Side-chain replacements in a minibinder against a bacterial mRNA interferase

A lysine heading an unbroken run of four basic residues marks one side of the binding site on this bacterial mRNA interferase. Neighbouring strands, loops and a little helix complete the surface, to which a 94-residue minibinder was fitted. None of these binders was made or assayed, so all structures and binding effects are predictions.

Target sequence: MTAVYLRRDVVDVILDPRVGSEQKGTRPCLIVQNDVGNQYAPTTIVVPFTDLKNVKKMYPTLVKVDAGEGGLALDSAALCAQIVTIDKSRIKKKRGTVSETTMEEIEEALKISLDLH

Starting binder sequence: GREHFTEKELEKLRKEALKFGKEVTGKKLKITEIYVSYDIDERLYDAESESGEKYEVELVNLLDNPKTTAAAKLIVWDEDKVIGTRDISPEEIN

In the starting model, the binder's first strand ran alongside target residues Q23 to T26, while its other strands faced the basic run, K92 to R95. At each step, replacements were made in the current lead, the best design up to that point, and the variant was compared with it. Replacements always refer to the binder.

Step 1. D39I with K67R was far inferior by the score. The loop aspartate had formed a salt bridge with target R27 and a hydrogen bond with T50, whereas isoleucine merely rested against T50. Since R67 preserved the salt bridge to target D75, position 39 was the likelier source of the loss in this setting.

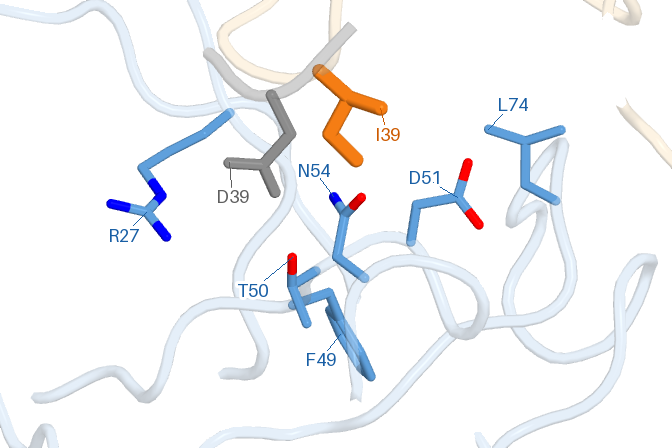
D39I near target R27, T50 and D51, with the old side chain gray, the new one orange and target residues blue. In every panel, a dashed line is a polar contact in that particular model; some don't hold up in repeat predictions, and the text doesn't count them.

Step 2. With Y35N, D46Y, D64P and W77M, predicted binding was much weaker. The variant could not be placed reliably on the target. It gave up a tyrosine lying against target I14, K24, T26 and K92, an aspartate paired with K92, and a tryptophan covering K93 and R95, so blame could not be apportioned.

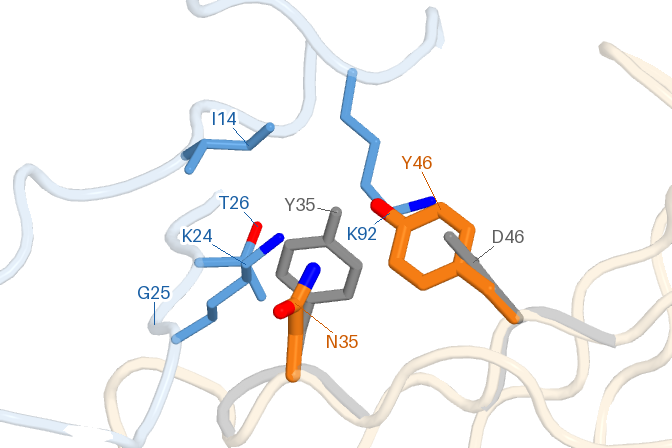
Y35N and D46Y laid onto the earlier design's pose, near target I14, T26 and K92.

Step 3. E33D, Y38E, D39L and N65R left the score essentially unchanged. Binder positions 38 and 39 lost their contacts with target R27 and their hydrogen bonds to T26 and T50. New salt bridges, from binder D33, R65 and E42 to target K24, D51 and R95 respectively, may have compensated.

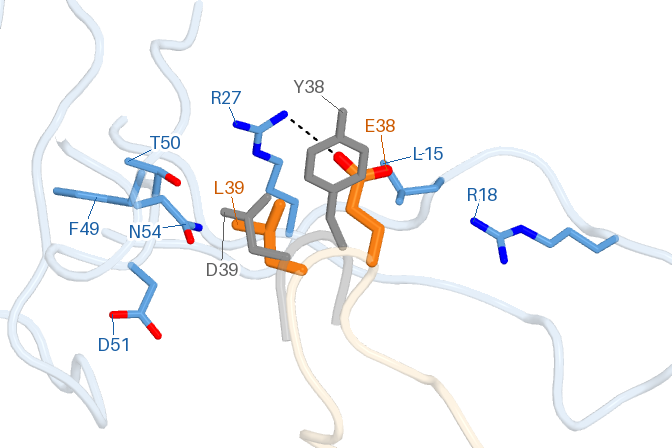
D39L and Y38E near target L15, R27 and T50.

Step 4. The combination of E33K, S37T, D39P and L44V was predicted to bind more weakly. K33 and P39 made no lasting contact with the target, and T37 remained marginal. On the second strand, leucine had reached target T26 and K92, but the shorter valine only grazed T26. These losses plausibly acted together.

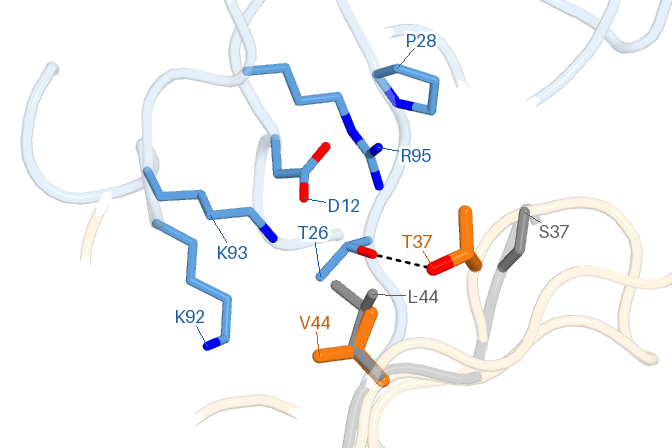
L44V and S37T near target T26, P28 and K92.

Step 5. E56N with E58V proved inferior by the score. The two third-strand glutamates had formed salt bridges with target K92, K93 and R95, whereas their neutral successors kept only some contact with K93. Losing charge complementarity probably outweighed any relief of repulsion between binder E56 and target D12.

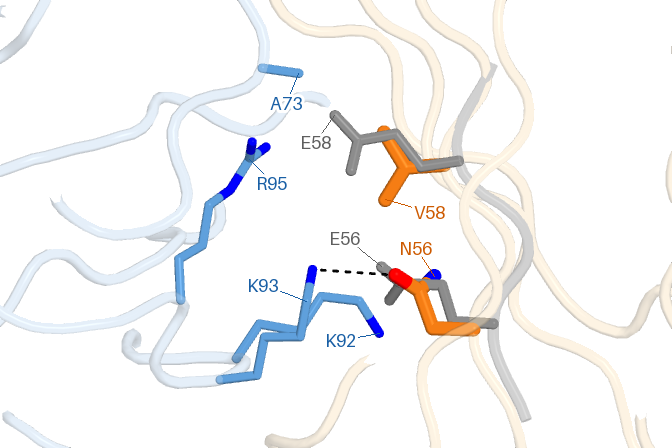
E56N and E58V near target K92, K93 and R95.

Step 6. Y38L with E42I was predicted to bind more tightly and became the current lead. Leucine kept the tyrosine's contact with target L15 but not those with R27 and T26, while I42 only brushed R95. Binder S37 and D39 gained hydrogen bonds to the backbone of target T26 and D51 respectively, so the benefit may have come from a resettling of the loop.

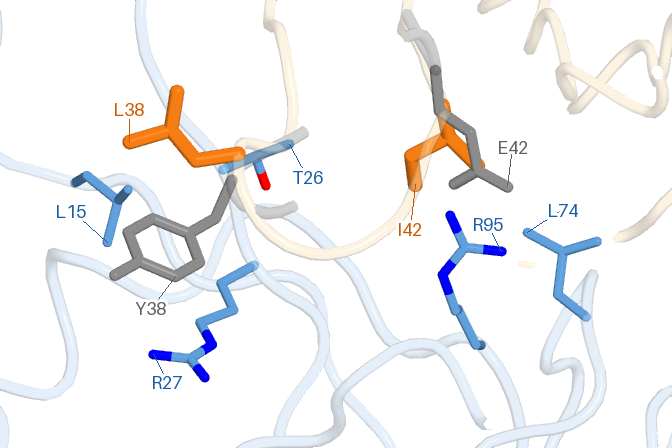
Y38L and E42I near target L15, R27 and R95.

Step 7. Predicted binding became much weaker with V36S and L44Y. Serine retained the backbone hydrogen bonds to target K24 and T26 and traded packing on Q23 for a hydrogen bond. The bulkier Y44 made only glancing contacts where leucine had sat against target T26 and K92, suggesting a poorer fit. Salt bridges to target K24 and K53 also disappeared.

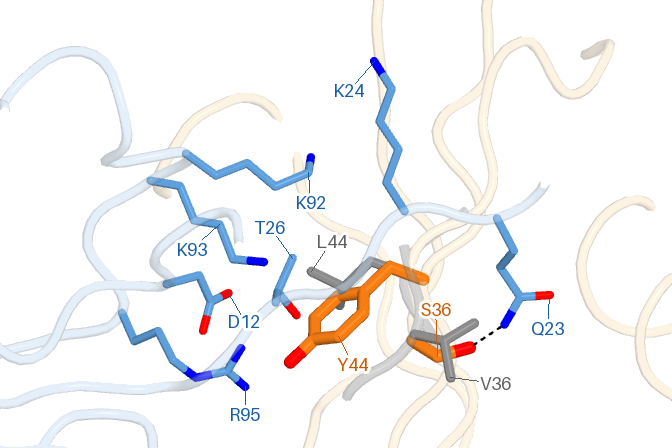
V36S and L44Y near target Q23, T26 and K92.

Step 8. Y35E with I40L gave a far inferior design by the score. Glutamate gained a salt bridge with target K92 but abandoned the ring's contacts with I14 and K24. In the loop, L40 kept most of isoleucine's contacts, losing target F49. An added ion pair apparently could not make up for the lost nonpolar surface.

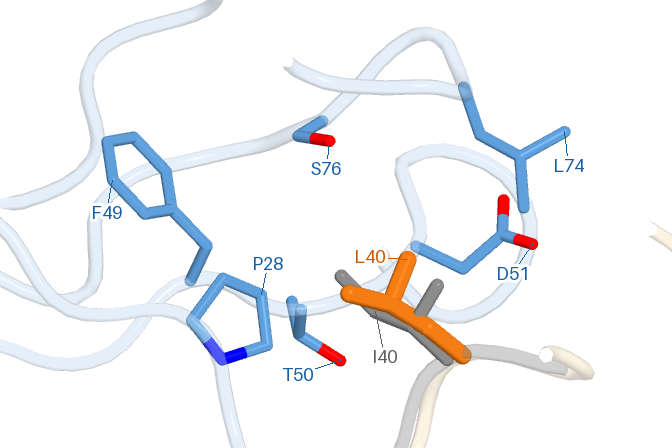
I40L near target P28, F49, T50 and L74.

Step 9. L38M and D64A made no appreciable difference to predicted binding. Methionine did not maintain the leucine's contact with target L15, and position 64 still only skimmed K53. The L15 contact therefore seemed to contribute little in this design.

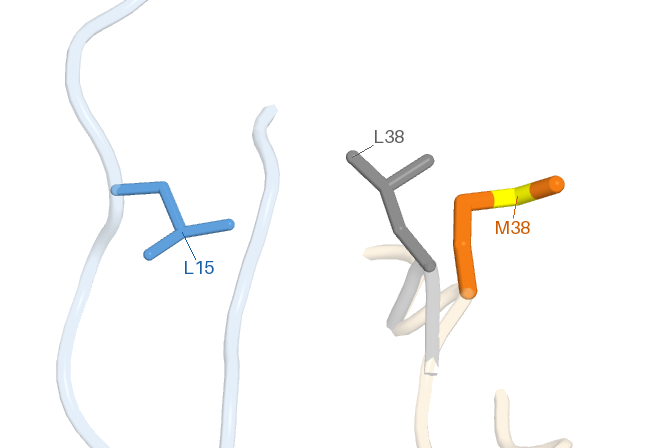
L38M near target L15.

Step 10. R43Y with A47V was superior by the score, and both replacements were carried forward. Neither new second-strand residue touched the target consistently, and two hydrogen bonds and a salt bridge were lost elsewhere. The contacts did not explain the gain.

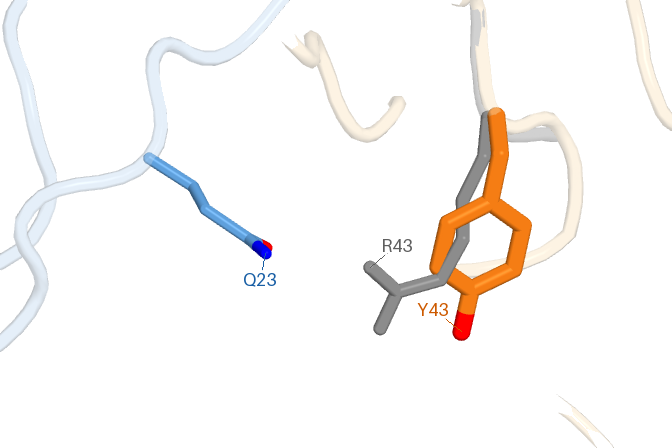
R43Y near target Q23.

Step 11. A variant carrying I34T, L38F, I40G and T69S was predicted to bind more tightly and took over as the current lead. In the model of the preceding lead, L38 had regained contact with target R27 and T26, and I40 no longer engaged the target. F38 kept leucine's contacts and added a backbone hydrogen bond to target R18, while T34 added one to Q23. G40 and S69 made no stable contacts, although glycine may have eased the loop's fit. Binder D41 also recovered a salt bridge with target K53, and no single replacement could be credited.

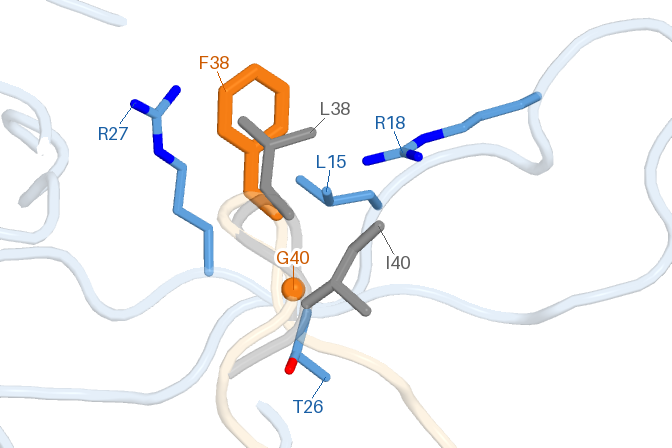
L38F and I40G near target L15, R18, T26 and R27.

Step 12. V36I with F38M was about level with the current lead by the score. Isoleucine reproduced the valine's contacts with target Q23, K24 and T26. Methionine still lay against target L15 and R27, losing only the hydrogen bond to R18, so neither that bond nor an aromatic ring appeared essential.

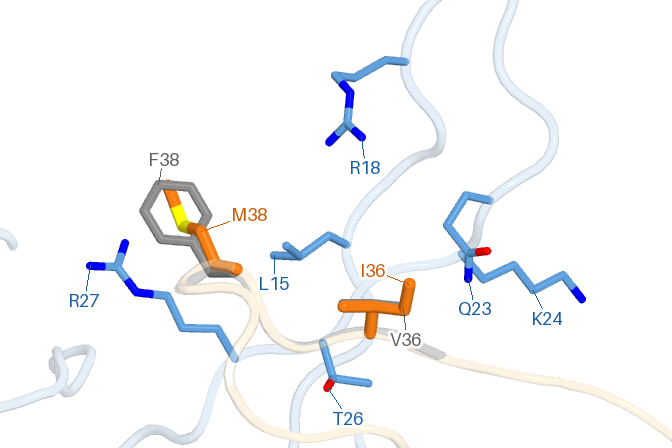
F38M and V36I near target L15, Q23 and R27.

Step 13. E56Q, V60S, W77Y and D80E produced much weaker predicted binding. Glutamine offered a hydrogen bond to target K93 in place of salt bridges with K92 and K93. Serine gave up valine's packing on target A73 and L74, and tyrosine scarcely reached K93 and R95. A new hydrogen bond from binder E80 to the backbone of target K94 apparently could not offset this.

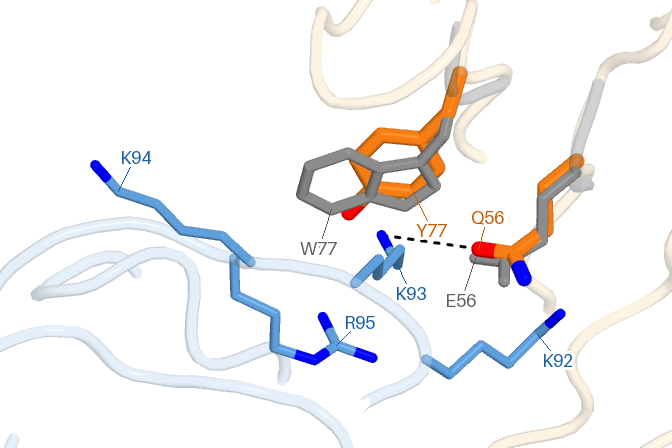
E56Q and W77Y near target K92, K93 and R95.

Step 14. T34S with E56K was inferior by the score. Serine preserved the backbone hydrogen bond to target Q23, pointing to the charge reversal as the likelier cause. Binder K56 still lay against target K92 and K93, but brought a positive charge where two salt bridges had been.

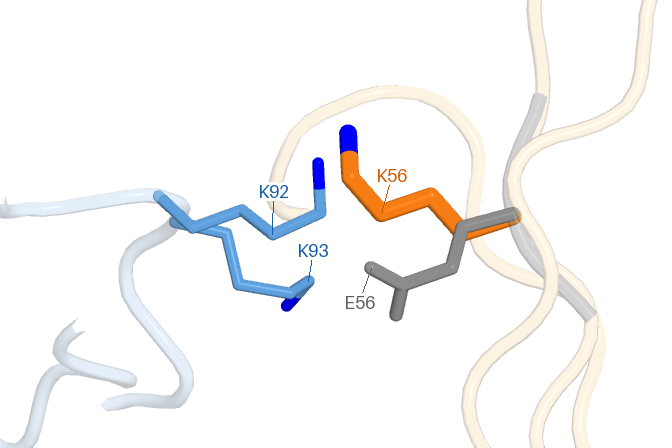
E56K near target K92 and K93.

Step 15. The pair Y35D and E56A was predicted to bind far more weakly. Like glutamate before it, D35 paired with target K92 but lost I14 and K24, while alanine was too short to reach the lysines. Binder F38 also lost its contacts with target L15 and T26, suggesting that the disturbance spread into the loop.

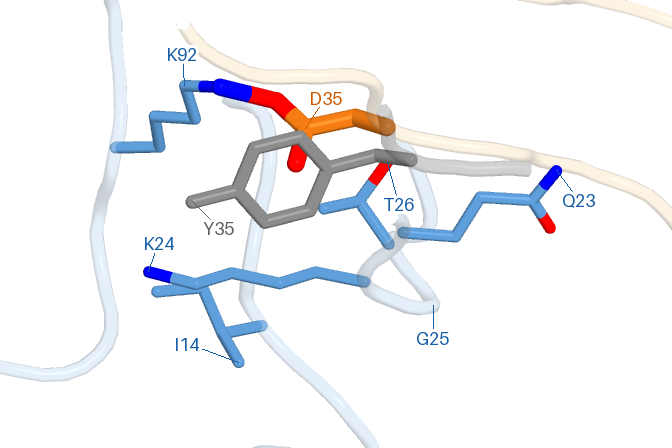
Y35D near target I14, K24, T26 and K92.

Step 16. By the score, S37H, F38W, E58A and E79Q gave a far inferior variant. H37 gained hydrogen bonds to target T26 and Q79 one to K93, but A58 lost the salt bridge with R95. Tryptophan left target L15 and R27 for P28, F49, T50 and D51, and binder D39 lost its hydrogen bonds to the last two. The larger side chains may have forced the loop into a less favorable position.

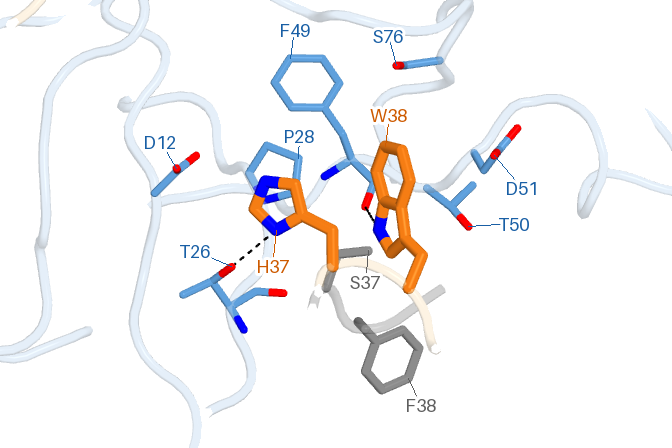
F38W and S37H near target T26, P28, F49 and T50.

Step 17. Much weaker binding was predicted for Y35F, V36A, D39A and D46T. F35 and A36 retained their predecessors' contacts. However, A39 lost the hydrogen bonds to target T50, D51 and N54, T46 lost the salt bridge with K92, and binder F38 shifted toward target P28 and F49. Removal of the two carboxylates was the more plausible explanation.

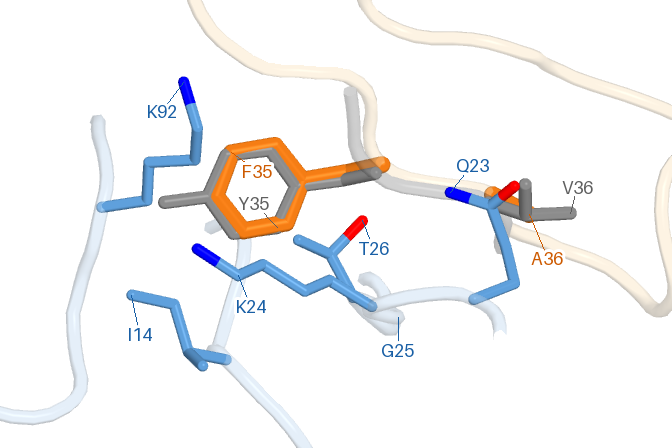
Y35F and V36A near target I14, Q23, K24 and T26.

The best design overall came from step 11 and carried I34T, Y38F, I40G, E42I, R43Y, A47V and T69S. It was far superior to the starting binder by the score, and its interface was predicted with confidence.

Final binder sequence: GREHFTEKELEKLRKEALKFGKEVTGKKLKITETYVSFDGDIYLYDVESESGEKYEVELVNLLDNPKTSAAAKLIVWDEDKVIGTRDISPEEIN

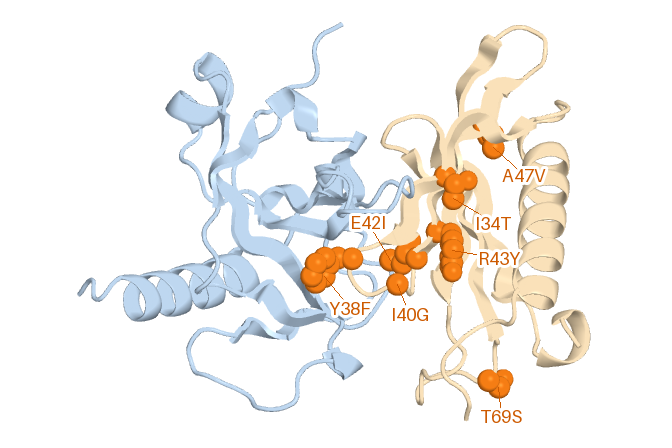
The final complex, with the target pale blue, the binder pale orange and side chains that differ from the start as orange spheres.

Because replacements came in groups, the preferences of this target remain inferences. The predictions favored a binder strand hydrogen-bonded to the backbone of target K24 and T26, with valine or isoleucine at position 36, an aromatic ring at 35 spanning target I14 to K92, and leucine at 44. They also favored carboxylates at binder positions 46, 56 and 58 facing target K92, K93 and R95, supported by tryptophan at 77 and by valine at 60 against target A73 and L74. In the binder loop, phenylalanine or methionine suited position 38, and aspartate was the safest choice at 39, although leucine was tolerated alongside new salt bridges. The changes to avoid, on these predictions, were neutralizing or reversing the acidic patch, placing a small polar residue at 35, exchanging the leucine at 44 for valine or tyrosine, and crowding positions 37 and 38 with larger rings.